# Designing a nanobody against archaeal ribonuclease P protein component 4

Target sequence: MKPRVRQIAMERMQILIDNAITNAKSDPELSQRQAFLARRISTRHKIRMPYHLRLVFCKKCKSFIAPGINSRIRLGRASVKSIRISCNLCGHTYRKIIPQ

Starting nanobody, numbered sequentially along the chain: EVQLVESGGGVVQPGGSLRLSCAASGFISILFPDEWVRQAPGKGPEWVSSIIGYLGITLYADSVKGRFTISRDNSKNTLYLQMNSLRPEDTALYYCARGPLPDPDGGGGGFAYSSQGTLVTVSS

Co-folded model of the target and the binder:
Amino acid sequence: MKPRVRQIAMERMQILIDNAITNAKSDPELSQRQAFLARRISTRHKIRMPYHLRLVFCKKCKSFIAPGINSRIRLGRASVKSIRISCNLCGHTYRKIIPQ
Amino acid sequence: EVQLVESGGGVVQPGGSLRLSCAASGFISILFPDEWVRQAPGKGPEWVSSIIGYLGITLYADSVKGRFTISRDNSKNTLYLQMNSLRPEDTALYYCARGPLPDPDGGGGGFAYSSQGTLVTVSS
């Protein structure tokens, strides 16, 4: 795949997820469609979605979980750079490392 | 392409304060985590602080907790580090890193932008 096509796909995924989060409260159906389209770009172009975008999808049920609306985010232990995510859709709680 | 320009470094006495700024010249997503990293002479890079604005989360290294405060002004695309109660061991080159987190499994795919750094010297 050409580098320019990869760059455009990555930018589109980023914009879609930014919009999905912005719309999550006021227009949940649009929000979910935008998150779905971002995932479609990832699968269609065989580009692994960047880690910071993957954080807004539940590890277990794979649903888009907008922070503060469909998920609860808390700090992990102070000695470890991590966060704890609780999905309000399926009830799963899990940890994610914030890499350096 | 995004370019980062930092400012606010200098020489300050122990106990003093400085505020570092890191301004971006291009698009920075509200999802991008932002970090401050420092490198003292003869040592490797040391993570100082991170902010993940859309999650409402700030993180600090134990060595700076209670003294340093990270913040972000999205309207100016600018990241800040307020450094209070400075100590000689805080002397280092400070730089910001903004953009997508690296993939934790080493597969690539994320972006990171970093600044060239600004020197902070804490001495009498």
């Amino acid at each position: 795949m050409k580098p320019r096509v990869r760059q455009i796909a990555m930018e589109r995924m980023q914009i879609l997820i930014d919009n999905a989060i912005t719309n999550a409260k006021s227009d949940p159906e649009l929000s979910q469609r935008q998150a779905f389209l971002a995932r479609r770009i990832s699968t269609r172009h065989k580009i692994r979605m960047p880690y910071h975008l993957r954080l807004v999808f539940c590890k277990k049920c794979k649903s888009f979980i907008a922070p503060g609306i469909n998920s609860r985010i808390r700090l992990g232990r102070a000695s470890v750079k991590s966060i704890r995510i609780s999905c309000n859709l399926c009830g799963h709680t899990y940890r994610k490392i914030i890499p350096q | 392409e995004v370019q980062l320009v930092e400012s606010g470094g200098g020489v300050v006495q122990p106990g003093g304060s400085l505020r570092l700024s890191c301004a971006a010249s291009g698009f920075i997503s509200i999802l991008f985590p932002d970090e401050w990293v420092r490198q003292a002479p003869g040592k490797g890079p040391e993570w100082v602080s991170s902010i993940i604005g859309y999650l409402g989360i700030t993180l600090y290294a134990d060595s700076v907790k209670g003294r340093f405060t990270i913040s972000r002004d999205n309207s100016k695309n600018t990241l800040y580090l307020q450094m209070n109660s400075l100590r000689p061991e805080d002397t280092a080159l400070y730089y910001c890193a903004r953009g997508p987190l690296p993939d934790p499994d080493g597969g690539g795919g994320g972006f990171a932008y970093s600044s060239q750094g600004t020197l902070v010297t804490v001495s009498s």

Every structure here is computed rather than measured, as is every verdict on whether a mutation strengthens binding, weakens it or leaves it alone.

## The binder's first and third loops

Q: Binder Pro104 rests against the target's Tyr51 and Pro99. What does P104D do?

A: The mutant comes out behind the starting design in the prediction. It has no reliable pose, so its contacts are unknown. A charged aspartate is probably a poor substitute for a nonpolar ring lying against other rings.

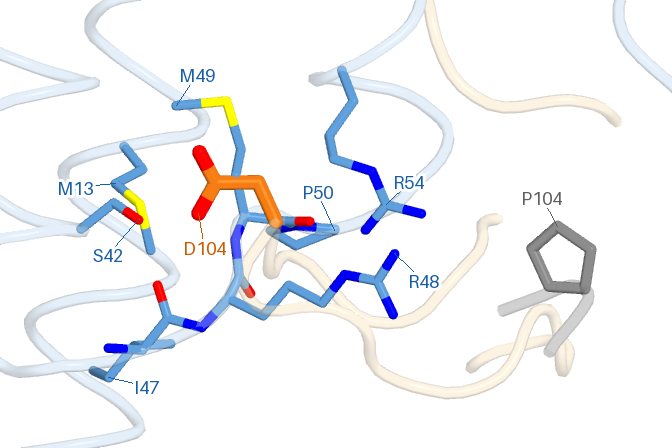
P104D overlaid on the earlier pose, with the old side chain gray, the new one orange and target residues, including Arg48, Pro50 and Arg54, blue. These views use one predicted model apiece and draw its polar contacts as dashes; the description keeps to bonds found in a majority of the models.

Q: Binder Ser29 hydrogen-bonds to target Gln14 and Asp18. How does S29A fare?

A: It is predicted to bind worse, and cannot be placed with confidence. Alanine is serine without the hydroxyl, which suggests that this group's hydrogen bonds help position the loop.

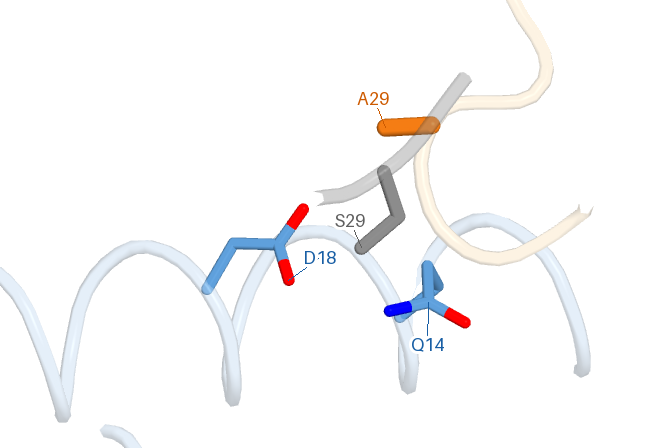
S29A overlaid on the earlier pose, beside target Gln14 and Asp18.

Q: Binder Pro33 makes no steady contact with the target. What follows from P33K?

A: A large predicted gain makes this the best design so far. Lys33 only grazes target Pro99 and Gln100. Nearby, the backbone of binder Ile30 gains a hydrogen bond to target Asp18, while binder Leu31 leaves target Ile21 and binder Phe32 leaves target Gln14 and His52. The lysine's own contacts hardly explain the gain; removing a rigid proline may let the loop settle differently.

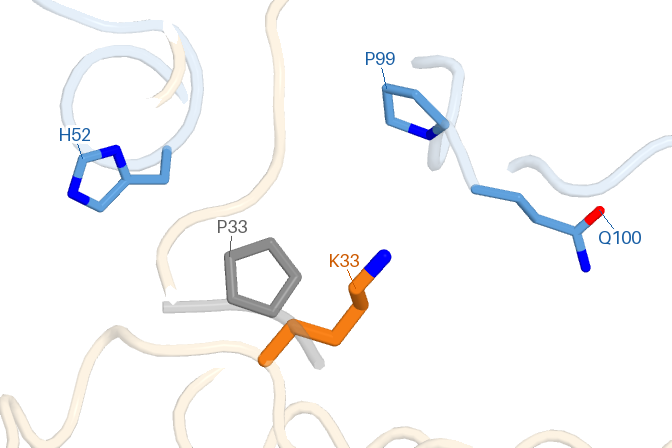
P33K with target His52, Pro99 and Gln100.

Q: With Lys33 in place, binder Ile57 touches target Leu75 and Ile83, and binder Leu101 touches target Ile98. What about I57V+L101V?

A: The pair comes out ahead in the prediction and joins P33K in the best design so far. Val57 keeps only Ile83, while Val101 nestles among target Tyr51, His52, Leu55 and Ile98. Binder Lys33 now hydrogen-bonds to the backbone of target Pro99, and binder Leu31 and Trp47 pick up target Gln14 and Gln100, respectively. Binder Asp103 loses a hydrogen bond to the backbone of target Tyr51. Shorter side chains may allow a closer fit, but neither mutation can be credited alone.

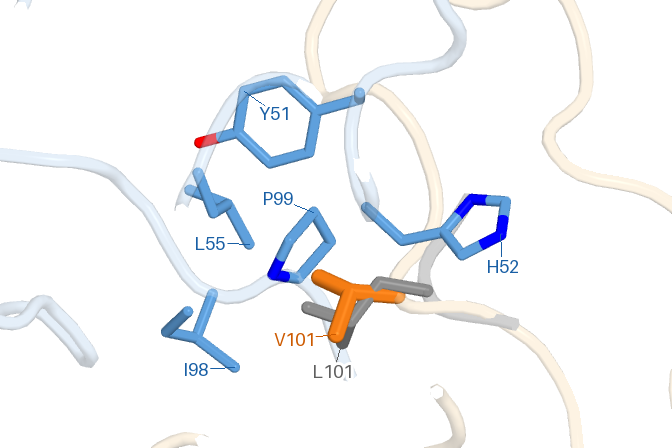
L101V with target Tyr51, His52, Leu55 and Ile98.

Q: Binder Val101 now sits against target Tyr51, His52, Leu55 and Ile98. What happens with V101D?

A: The predicted loss is large, and no dependable pose emerges. Aspartate is close to valine in size, so the likely cost is stripping water from a charge in a mostly nonpolar site.

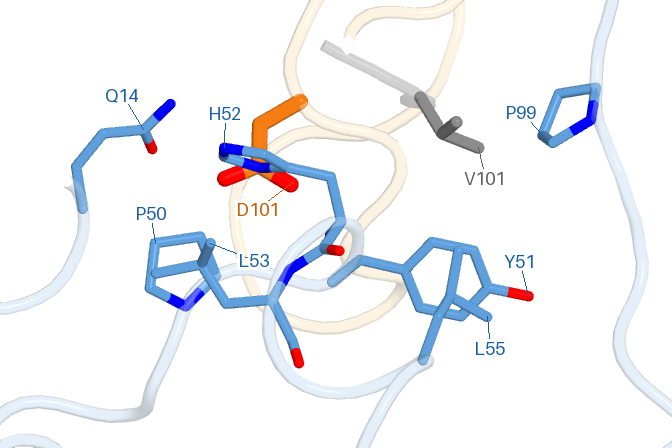
V101D overlaid on the earlier pose, near target Tyr51, His52 and Leu55.

Q: Binder Gly109 has no lasting contact with the target. How does G109H compare?

A: Predicted binding is essentially unchanged, and glycine stays. Histidine finds no steady partner either, so this position probably lies outside the interface.

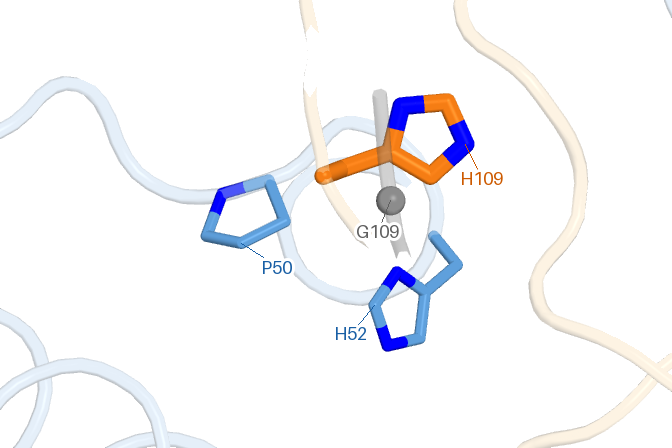
G109H with target Pro50 and His52.

## Along the target's helices

Q: Binder Tyr54 hydrogen-bonds to the backbone of target His52 and leans on target Val56. What is the effect of Y54R?

A: It is computed to be strongly unfavorable, leaving the binder's placement uncertain. Arginine can also donate hydrogen bonds, but its flexible, charged chain probably cannot replace a ring that both packs and holds a hydroxyl in position.

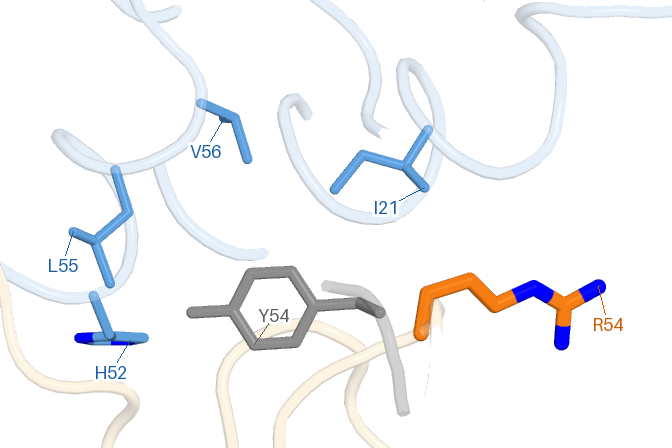
Y54R overlaid on the earlier pose, near target His52, Leu55 and Val56.

Q: Binder Leu31 contacts target Gln14, Ile17, Asp18 and Leu53, while binder Pro104 contacts target Tyr51, Ile97 and Pro99. Where does L31Y+P104I lead?

A: This mutant falls far behind in the prediction and adopts a different pose. Tyr31 hydrogen-bonds to the backbone of target Leu55 and lies against that residue, Pro67, Ile73, Ile83 and Ile85. Ile104 meets target Lys25 and Ile69, and its backbone bonds to that of Gly68. These new contacts may simply mean that the earlier fit is disrupted, by either mutation or both.

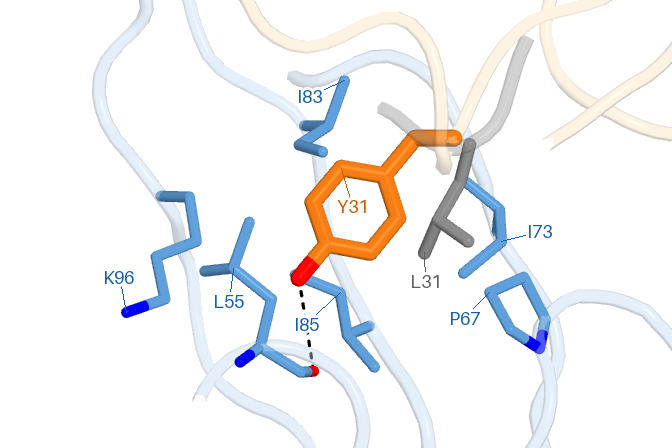
L31Y with the old binder overlaid on the new pose, near target Leu55, Pro67, Ile73, Ile83 and Ile85.

Q: Binder Ser29 bonds to target Gln14 and Asp18. Its neighbor Ile30 packs against target Asp18 and Ile21, with a backbone hydrogen bond to Asp18. How does S29N+I30N do?

A: It is predicted to bind much worse. Asn29 merely brushes Gln14, and Asn30 scarcely reaches Asp18. Losing both hydrogen bonds and packing probably loosens the hold on this helix, though each mutation's share is unknown.

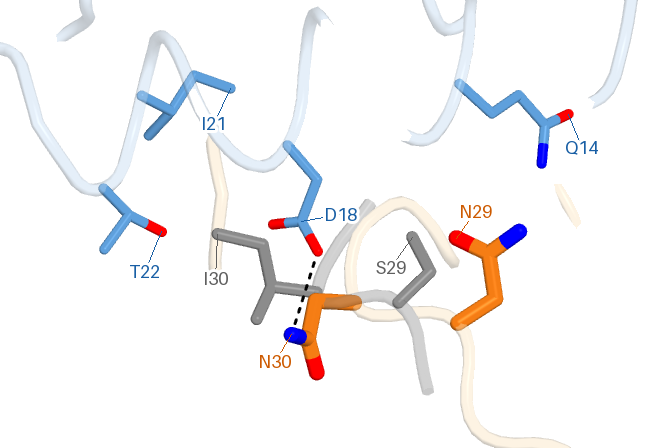
S29N+I30N with target Gln14, Asp18, Ile21 and Thr22.

Q: Binder Ile30 lies against target Asp18 and Ile21, whereas binder Thr58 only skims target Leu75. What comes of I30F+T58I?

A: The result is a predicted loss. Phe30 still touches Asp18 but gives up Ile21 and the backbone hydrogen bond, while Ile58 remains marginal. Binder Asp103 gains a salt bridge to target Arg48. The aromatic ring may fit the helix less well than isoleucine, although T58I could contribute.

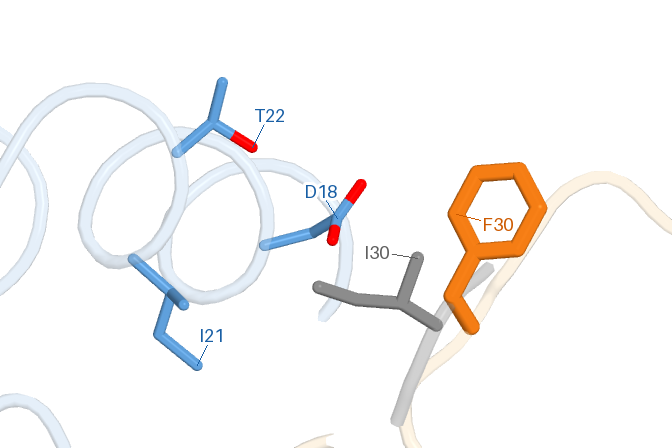
I30F with target Asp18, Ile21 and Thr22.

## The target's tail and the surrounding surface

Q: Binder Lys33 hydrogen-bonds to the backbone of target Pro99. What does K33L change?

A: The prediction puts it far behind the best design so far. Leu33 rests on target Ile98, and binder Phe32 regains target His52. However, binder Ile30 loses its backbone bond to target Asp18, and binder Leu31 and Trp47 lose target Gln14 and Gln100, respectively. Removing proline thus seems to be only part of the story: lysine's long, polar side chain probably matters too.

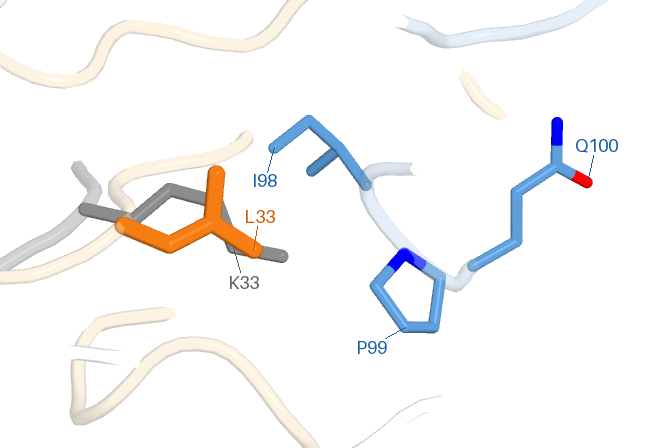
K33L with target Ile98, Pro99 and Gln100.

Q: Binder Ser29 bonds to target Gln14 and Asp18; binder Asp103 touches target Tyr51 and forms a salt bridge with Arg54. How does S29L+D103Y turn out?

A: The combination is computed to be highly unfavorable and yields no trustworthy pose. It removes a hydroxyl from one loop and a negative charge from another, and either loss could be responsible.

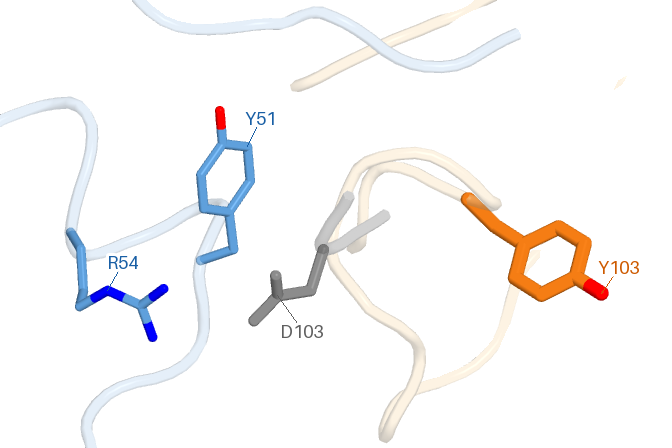
D103Y overlaid on the earlier pose, beside target Tyr51 and Arg54.

Q: The binder's own Leu55 packs against target Ile73, while binder Gly109 has no steady partner. What about L55D+G109L?

A: A large loss is predicted, with no convincing placement of the binder. Putting a charge against nonpolar Ile73 is the likelier cause, since position 109 tolerates histidine, but the two mutations are not tested separately.

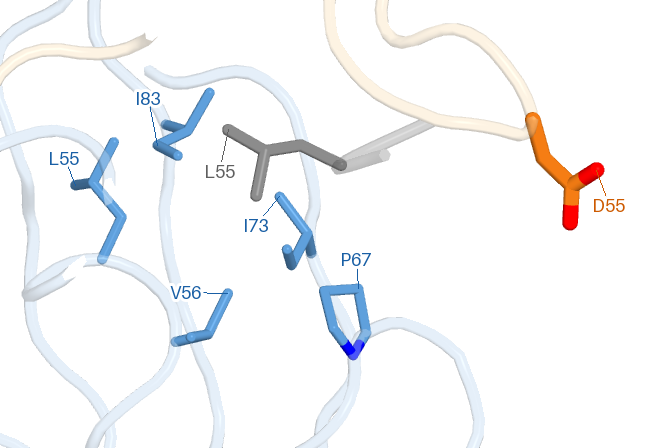
Binder L55D overlaid on the earlier pose, near target Pro67, Ile73 and Ile83.

## Around target Asp18 and Tyr51

Q: Binder Ser29 offers its hydrogen bonds to target Gln14 and Asp18. What happens with S29R?

A: Predicted binding is much worse. Arg29 touches Gln14 and forms a salt bridge with Asp18, but the pose shifts. Binder Phe32 gains target Tyr51, His52 and Ile98, while binder Ile30 loses its backbone bond to Asp18 and binder Leu31 leaves target Gln14 and Ile17. Pairing the charges apparently cannot make up for the room arginine needs.

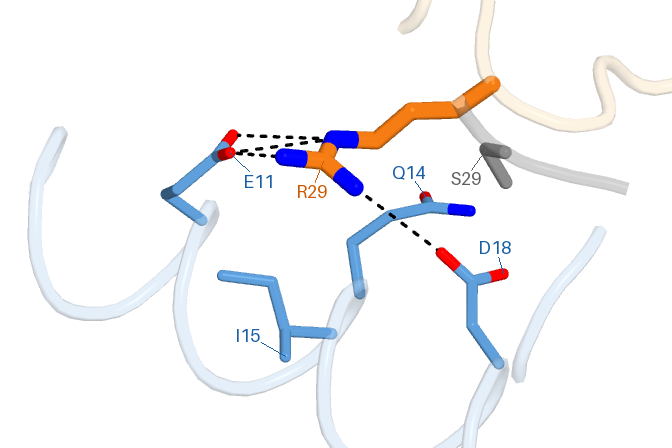
S29R with target Glu11, Gln14, Ile15 and Asp18.

Q: Binder Pro104 sits against target Tyr51, Ile97 and Pro99. How does P104E fare?

A: It comes out far behind in the prediction, with a pose too uncertain to interpret. As with aspartate, an acidic side chain seems ill suited to this nonpolar patch.

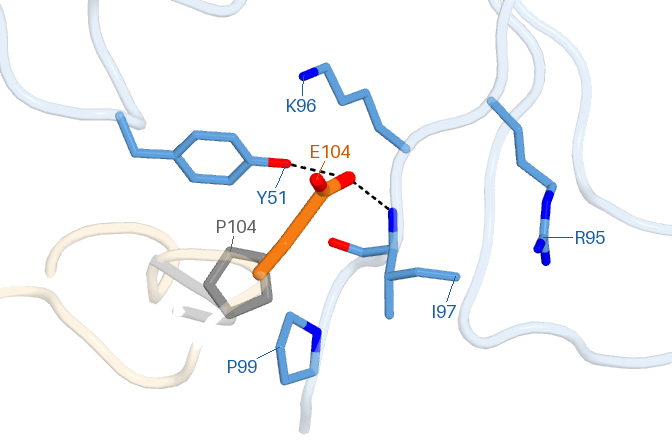
P104E with target Tyr51, Ile97 and Pro99.

Q: Binder Pro104 touches that same patch, and binder Gly109 touches nothing consistently. What is the verdict on P104N+G109K?

A: It is computed to be unfavorable. Asn104 makes only glancing contact with target Ile97 and Pro99, and Lys109 finds no steady partner, though binder Asp105 gains a salt bridge to target Arg48. Lost proline packing would fit the other mutants at 104, but an effect of G109K cannot be excluded.

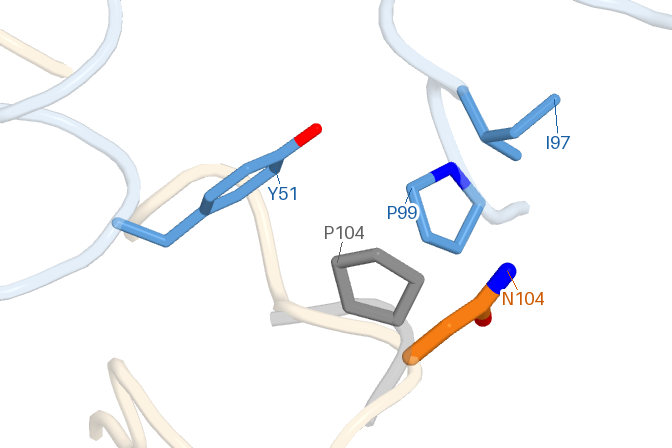
P104N with target Tyr51, Ile97 and Pro99.

Q: Binder Ser29 bonds to target Gln14 and Asp18, and binder Asp103 engages target Tyr51 and Arg54. What does S29N+D103E do?

A: This mutant is predicted to bind worse. Asn29 bonds only to Gln14. Glu103 keeps the packing and salt bridge and adds a hydrogen bond to Tyr51's backbone. Meanwhile, binder Ile30 loses its backbone bond to Asp18, and binder Pro104 leaves target Pro99. The lost bonds to Asp18 may outweigh the new one, though either mutation could be at fault.

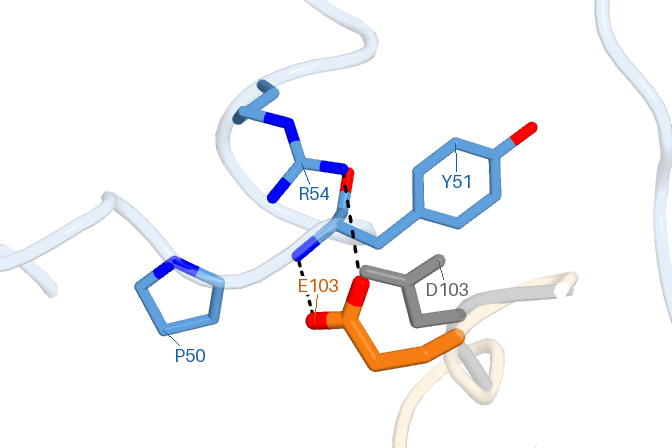
D103E with target Pro50, Tyr51 and Arg54.

Q: Binder Val101 contacts target Tyr51, His52, Leu55 and Ile98. How does V101P compare?

A: It brings a large predicted loss. Pro101 retains only His52, and the binder shifts: its Phe27 meets target Gln14, Ile15 and Asp18, while its Leu31 leaves target Gln14, Ile17 and Asp18. Proline's constrained backbone probably reshapes the loop, so being small and nonpolar appears not to be enough.

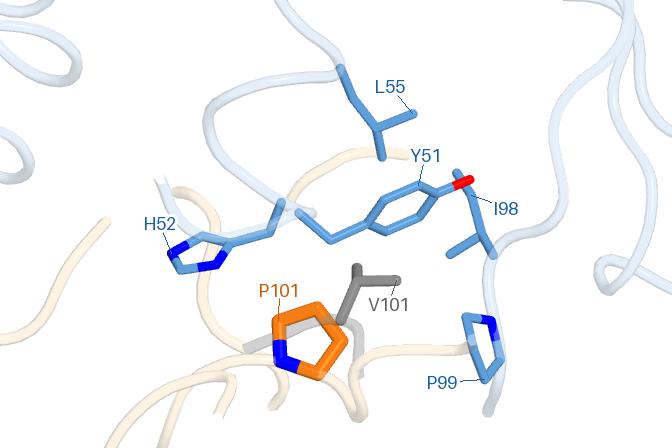
V101P with target Tyr51, His52, Leu55 and Ile98.

## The whole interface

The best design overall carries P33K+I57V+L101V. It is predicted to bind far better than the start, and its interface is modelled with confidence.

Final sequence: EVQLVESGGGVVQPGGSLRLSCAASGFISILFKDEWVRQAPGKGPEWVSSIIGYLGVTLYADSVKGRFTISRDNSKNTLYLQMNSLRPEDTALYYCARGPVPDPDGGGGGFAYSSQGTLVTVSS

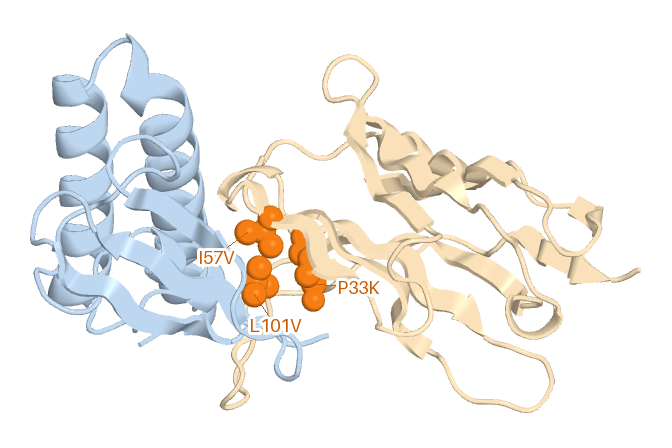
The final complex, with the target pale blue, the binder pale orange and the side chains changed by P33K+I57V+L101V as orange spheres.

Along the target helix bearing Gln14 and Asp18, the predictions favor a small hydrogen-bonding serine at binder position 29, followed by aliphatic Ile30 and Leu31. At binder position 33 they prefer lysine, which reaches the backbone of the target's tail, over proline or leucine.

Between target Tyr51 and that tail, they favor compact nonpolar side chains, binder Val101 and Pro104, with an acidic residue at 103 facing target Arg54. In the binder's second loop, they favor Tyr54 for packing and hydrogen bonding, and nonpolar Leu55 and Val57 against target Ile73 and Ile83. The evidence for binder positions 30, 31, 55, 57 and 103 comes from paired mutations and is less certain.

The predictions argue against charges at the binder's packing positions, proline at 101, and either added bulk or a missing hydroxyl at 29. An extra salt bridge is not expected to help when it comes at the cost of this close packing and these hydrogen bonds.